# Reshaping a nanobody against a Streptomyces acyl carrier protein

The target, an acyl carrier protein from Streptomyces: MSTQWDDRFEQVLRRNLPDLPAEDALLPEADLMDLGLDSMGMISLLMDLETEYGVRIPESELTFEAFASVAGLWAVVGSVTSAA

The starting binder, a 119-residue nanobody: EVQLVESGGGLVQPGGSLRLSCAASGRVFIIDNIGWFRQAPGQEREFVALIYLWKPRTDYSDSAKGRFTISRDNAKNTVYLQMNSLKPEDTGVYFCAARLVGDEEYDYWGQGTQVTVSS

A model of the two together, with the target as the first chain:
Amino acid sequence: MSTQWDDRFEQVLRRNLPDLPAEDALLPEADLMDLGLDSMGMISLLMDLETEYGVRIPESELTFEAFASVAGLWAVVGSVTSAA
Amino acid sequence: EVQLVESGGGLVQPGGSLRLSCAASGRVFIIDNIGWFRQAPGQEREFVALIYLWKPRTDYSDSAKGRFTISRDNAKNTVYLQMNSLKPEDTGVYFCAARLVGDEEYDYWGQGTQVTVSS
Repeated sequence: MSTQWDDRFEQVLRRNLPDLPAEDALLPEADLMDLGLDSMGMISLLMDLETEYGVRIPESELTFEAFASVAGLWAVVGSVTSAA
Repeated sequence: EVQLVESGGGLVQPGGSLRLSCAASGRVFIIDNIGWFRQAPGQEREFVALIYLWKPRTDYSDSAKGRFTISRDNAKNTVYLQMNSLKPEDTGVYFCAARLVGDEEYDYWGQGTQVTVSS
């Protein structure tokens, strides 16, 4: 299993993506809506990420496409955690 | 908690052009698409155009096809409606609205911008 992100990120994503089969890889270009993410799920996922990493993601990082792909969301998390 | 603000309306002669803007703020990442709607006095609100924010897809009403173009600037969280070849029947208040991912109806609406096409 090769990932661009750490295990914490993967576990948070999987518990928030009800349509991702356990045996399937979480792909960087995956469309999160196709994996079952709706508006409430996006808010929950954001809150879970903030809790897991002990950060607050600023509104400036949360653009229209912030949740468009797994890689994009990981980049947002990385931008706020690297400053710590 | 999404807020939408329209701008760019005005008075224009038939055949003229206007560009409307819809600036989105708040939790904009939860938006599935932004649509433009219009309402003339005494009429029901009607669909004009929409743009999906997560995929390269736009849809237009029959009256808008060929004359109007919907687009976006993700850096500014803004959606545009370029309106060309305007006709008196395009007159009305233009609203932008956001439908959230997973919802069936438009949840957030702007306050509207007036477009008047008259000689």

The site combines hydrophobic target residues, including Met33, Met42, Ile43, Leu46, Leu62, Phe64 and Phe67, with polar Ser39 and acidic Asp38, Glu59 and Glu65. The nanobody meets it with its framework and all three binding loops, CDR1 to CDR3. Numbering is sequential along each chain and follows no antibody scheme. All structures and outcomes here are computed predictions, untested by experiment.

## L53F

Could L53F cost the binder some of its grip? Yes, the predicted grip loosens sharply. The binder's Leu53, in CDR2, rests against target Phe64, whereas the phenylalanine variant has no reliable bound arrangement. The ring may be too bulky here, and Leu53 stays.

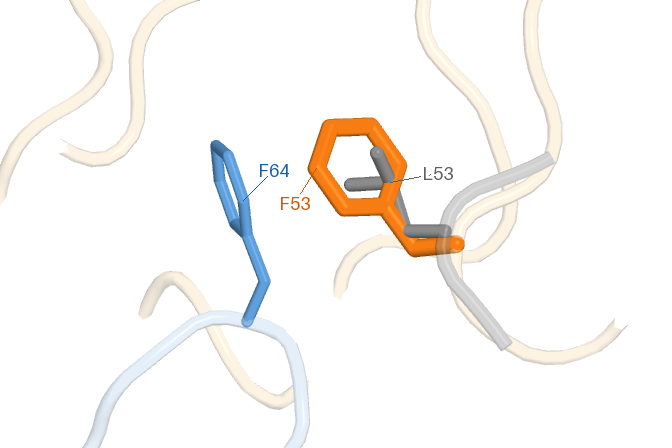
L53F is overlaid on the earlier pose beside target Phe64, with the old side chain gray, the new one orange and target residues blue. The close-ups each come from a single predicted structure, whose polar contacts are dashed; the text follows the consensus of the predictions, so the two can differ.

## L53R

Is the L53R variant worse at binding than the running best? Yes, it is predicted to be far worse. Again the binder cannot be placed with confidence. Since both an aromatic and a charged replacement fail, target Phe64 probably prefers a compact hydrophobic neighbor here.

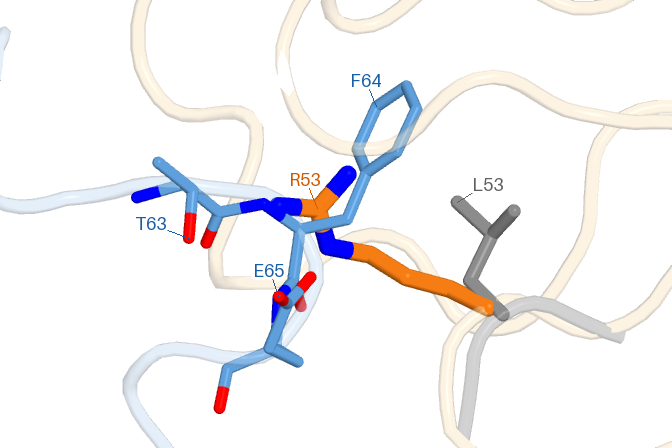
L53R is overlaid on the earlier pose near target Thr63, Phe64 and Glu65.

## W54R

Is W54R an upgrade? Yes, a predicted upgrade. In CDR2, Trp54 lies against target Met33, Met42, Phe67 and Ala68. Arginine keeps the Met33 and Ala68 contacts and adds a salt bridge to target Asp31, while binder Ile30 loses touch with target Met42. The charge pair or the more flexible side chain may outweigh the lost packing. W54R is carried forward.

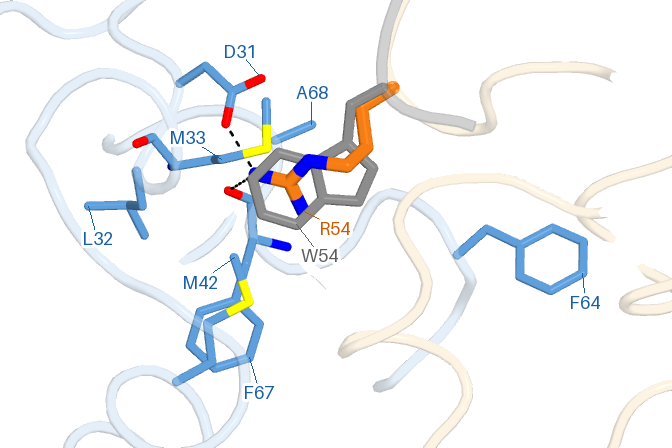
W54R is shown with target residues including Asp31, Met33, Met42, Phe67 and Ala68.

## F29M

Is F29M affinity-enhancing, affinity-reducing or neutral? It is computed to be neutral. Phe29, in CDR1, touches target Met42, Ile43, Leu46, Leu62 and Phe67, and methionine reaches only the last two. In possible compensation, binder Ile30 regains target Met42, and binder Asn77 hydrogen-bonds to the backbone of target Phe64. The running best keeps Phe29.

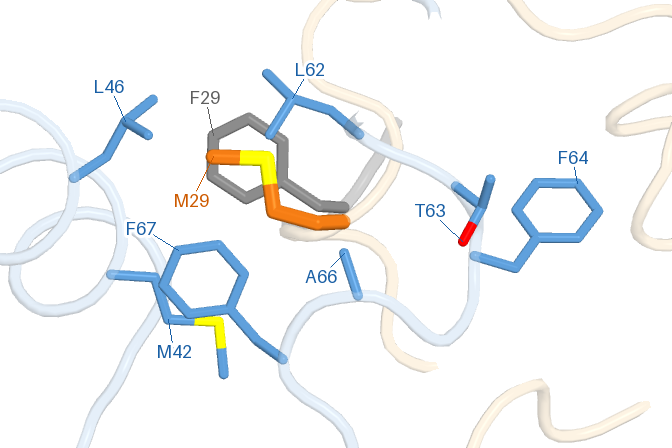
F29M is shown among target residues including Met42, Leu46, Leu62 and Phe67.

## R54M

Does the R54M variant retain, exceed or fall short of the binding of the running best? Its predicted binding exceeds it. Methionine gives up the salt bridge to target Asp31 but holds target Met33 and Ala68 and adds Met42, which binder Ile30 also touches again. A flexible nonpolar chain seems to suit this methionine-rich patch better than a charged one. Met54 enters the running best.

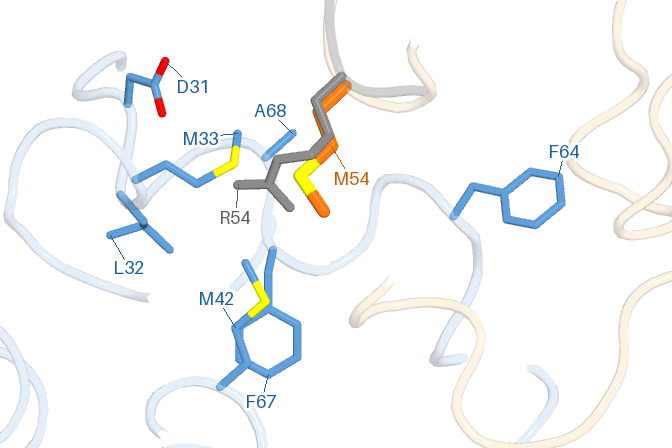
R54M is shown with target residues including Asp31, Met33, Met42 and Ala68.

## I31V

Could I31V weaken the binder's hold? No, the modelled hold stays about as before. Ile31, in CDR1, only grazes target Phe64, and valine makes no lasting contact, so trimming one carbon probably removes little of value. The change is not kept.

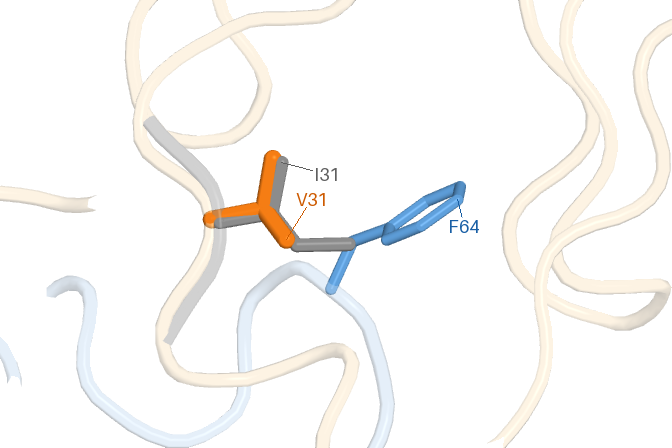
I31V is shown near target Phe64.

## F29Y

Does the F29Y variant bind less well than the running best? No, the two are predicted to be comparable. Tyrosine preserves the ring's contacts with target Met42, Leu46, Leu62 and Phe67, and binder Met54 picks up target Phe67. The added hydroxyl appears tolerated without bringing a benefit, so Phe29 remains.

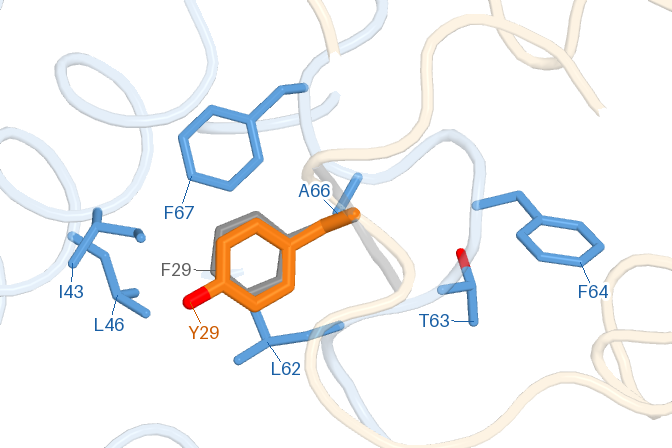
F29Y is shown among target residues including Leu46, Leu62 and Phe67.

## M54I

Does M54I count as an upgrade? No, it is a predicted downgrade. Isoleucine still meets target Met33 and Ala68 but no longer reaches Met42. Hydrophobicity alone seems insufficient at this CDR2 position, where the length and flexibility of methionine probably matter too. Met54 stays.

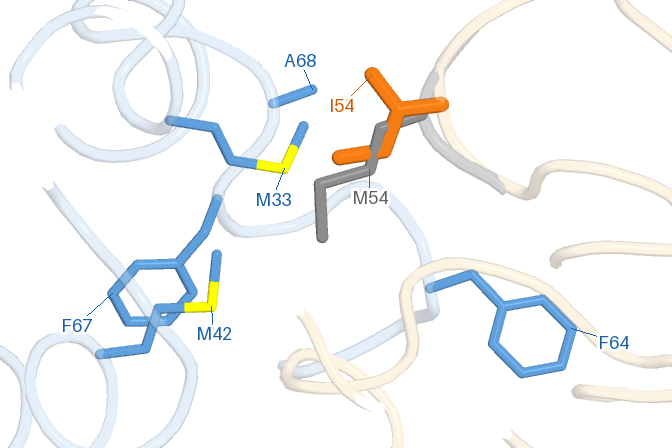
M54I is shown with target residues including Met33, Met42 and Ala68.

## I30N

Does I30N enhance affinity, reduce it or leave it alone? It greatly reduces the computed affinity. Ile30, in CDR1, sits against target Ser39, Met42 and Ile43, and asparagine keeps only Ser39. In the binder's CDR3, Leu100 loses target Ser39, while Val101 loses target Met33 and its backbone hydrogen bond to Ser39.

A new hydrogen bond from binder Asn77 to the backbone of target Phe64 does not rescue this step. A polar amide probably fits the hydrophobic helix face poorly and unsettles the neighboring loop.

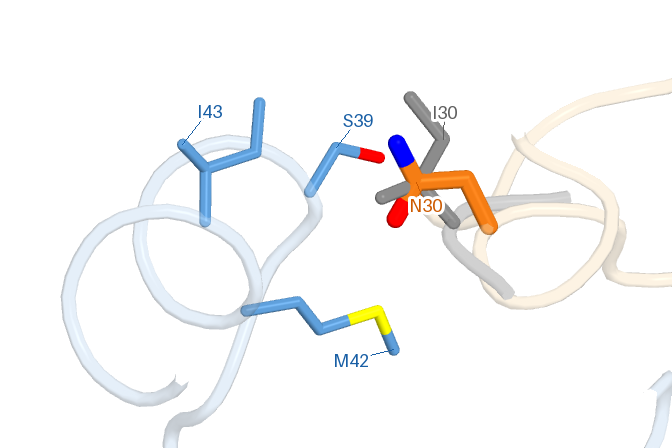
I30N is shown with target Ser39, Met42 and Ile43.

## G26H

Could G26H loosen the binder's grip? Yes, the predicted grip is far looser. The backbone of Gly26, in CDR1, hydrogen-bonds to target Glu59, but the histidine variant finds no dependable pose. Glycine may allow a backbone shape or a close approach that histidine prevents.

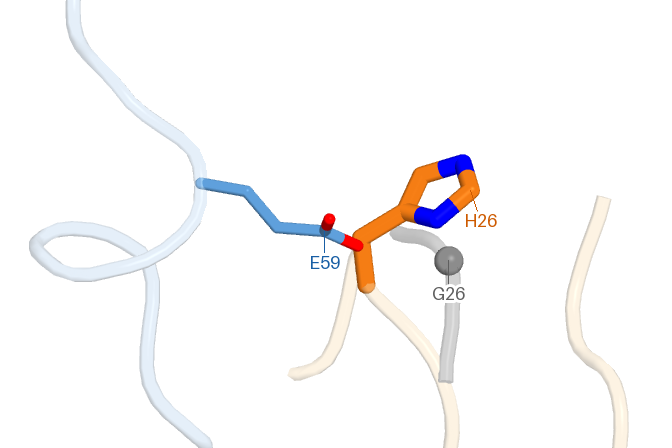
G26H is overlaid on the earlier pose beside target Glu59.

## V28I

Is the V28I variant a poorer binder than the running best? No, their modelled binding is comparable. Either side chain at this CDR1 position leans on target Thr63 and Phe64. The extra carbon finds no new partner, and the binder's framework residue Asn74 stops packing against target Phe64 and Glu65 at little apparent cost. Val28 is retained.

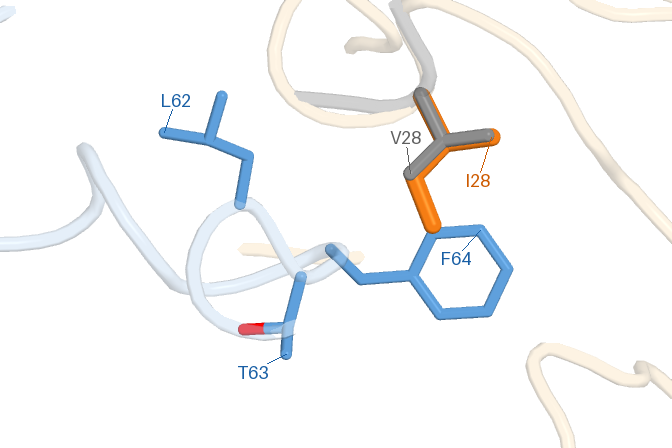
V28I is shown with target Leu62, Thr63 and Phe64.

## G26R

Is G26R an upgrade? No, it is predicted to be a large downgrade. Arginine could in principle pair with target Glu59, the partner of the glycine backbone, yet no convincing bound arrangement emerges. As with histidine, the likely obstacle is limited room or lost backbone freedom.

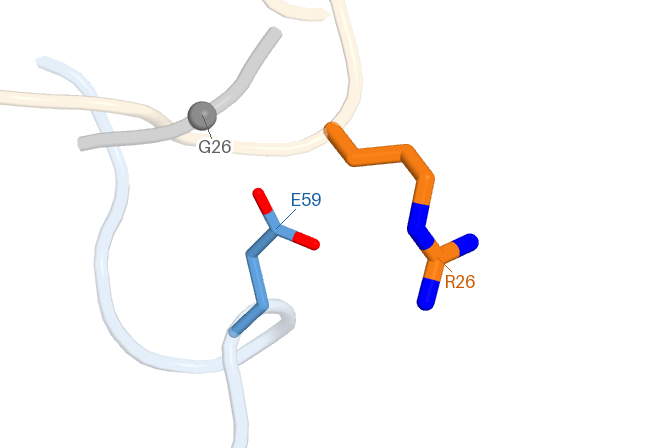
G26R is overlaid on the earlier pose beside target Glu59.

## G102E

Should G102E be classed as affinity-enhancing, affinity-reducing or neutral? The prediction is neutral. Gly102, in CDR3, just brushes target Asp38. Glutamate presses against that residue, bringing two negative charges together, and hydrogen-bonds to target Ser39, including its backbone.

Elsewhere, binder Phe29 gains target Ile43 and binder Val79 gains target Phe64, but binder Val101 loses target Met42 and its backbone bond to Ser39. Gains and losses plausibly cancel, and Gly102 stays.

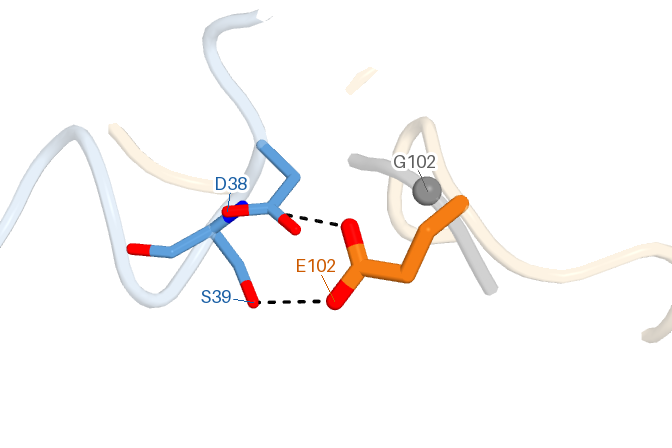
G102E is shown with target Asp38 and Ser39.

## F29N

Does the F29N variant match, surpass or fall short of the running best? Its predicted binding falls far short. Asparagine keeps target Leu62 and Phe67 but loses Met42 and Leu46, while binder Met54 gains target Phe67. Methionine at position 29 loses those contacts too and is tolerated, so the contacts alone do not explain the drop. Burying a short polar group among hydrophobic residues is a likelier cause.

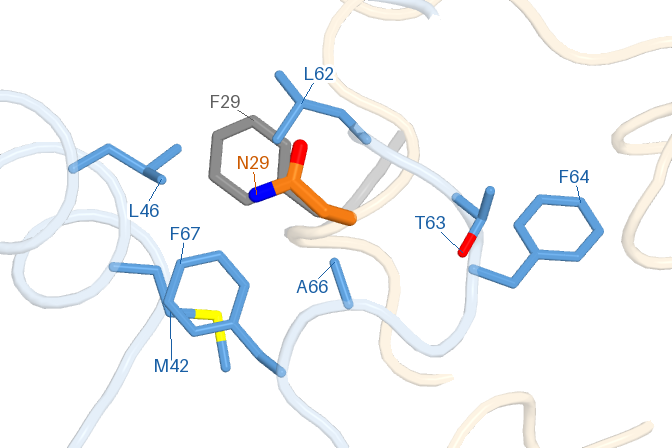
F29N is shown among target residues including Met42, Leu46, Leu62 and Phe67.

## F29D

Could F29D cost the binder some of its hold? Yes, the expected hold weakens greatly. Like asparagine, aspartate touches only target Leu62 and Phe67, and binder Met54 again gains target Phe67. Stripping water from a carboxylate in such a nonpolar setting is probably costly.

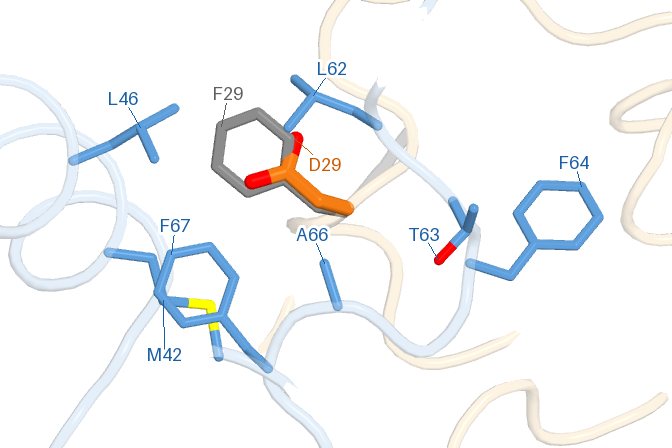
F29D is shown among target residues including Met42, Leu46, Leu62 and Phe67.

## V101I

Is the V101I variant worse at binding than the running best? Yes, it is predicted to be worse. In CDR3, isoleucine keeps valine's contacts with target Met33, Asp38 and Met42 and the backbone hydrogen bond to Ser39. Binder Met54 gains target Phe67, but binder Ile30 loses target Met42. Crowding is possible, though the contacts do not settle the cause. Val101 stays.

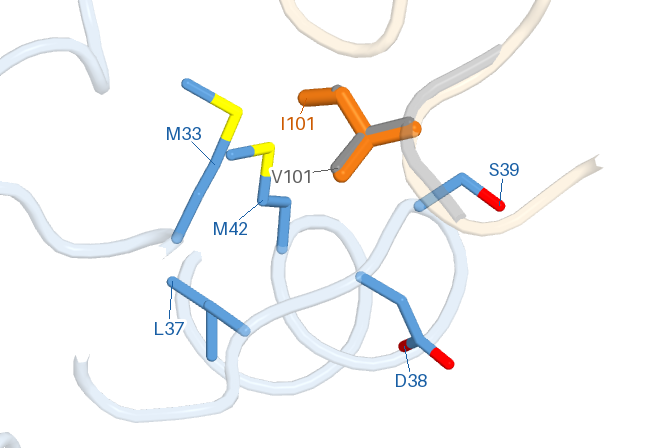
V101I is shown with target Met33, Leu37, Asp38, Ser39 and Met42.

## What this target wants from a binder

The overall best differs from the start only by W54M, reached through arginine. It is predicted to bind far better than the starting design, with moderate confidence in the modelled interface.

Its sequence: EVQLVESGGGLVQPGGSLRLSCAASGRVFIIDNIGWFRQAPGQEREFVALIYLMKPRTDYSDSAKGRFTISRDNAKNTVYLQMNSLKPEDTGVYFCAARLVGDEEYDYWGQGTQVTVSS

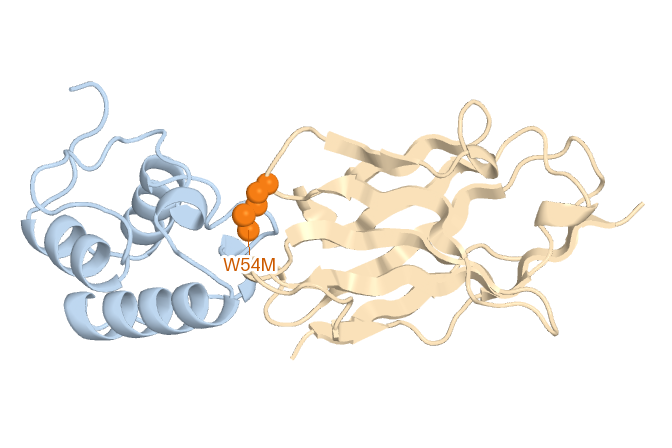
The whole complex is shown with the target pale blue, the binder pale orange and the W54M side chain as orange spheres.

The predictions favor a hydrophobic center built from binder positions 29, 30 and 54. Position 29 accepts phenylalanine, tyrosine or methionine against target Leu62 and Phe67. Position 30 does far better with isoleucine than with asparagine against the target's helix. At position 54, long, flexible, nonpolar methionine outdoes tryptophan, arginine and isoleucine.

Around that center, they favor keeping the binder's Gly26 beside target Glu59, its Leu53 against target Phe64, and its Val101 bonded to the backbone of target Ser39. Binder positions 28, 31 and 102 each tolerate the one change tried, without gain. The changes they disfavor most are short polar or acidic residues at 29, a polar amide at 30, large side chains at 26, and bulkier aromatic or charged ones at 53.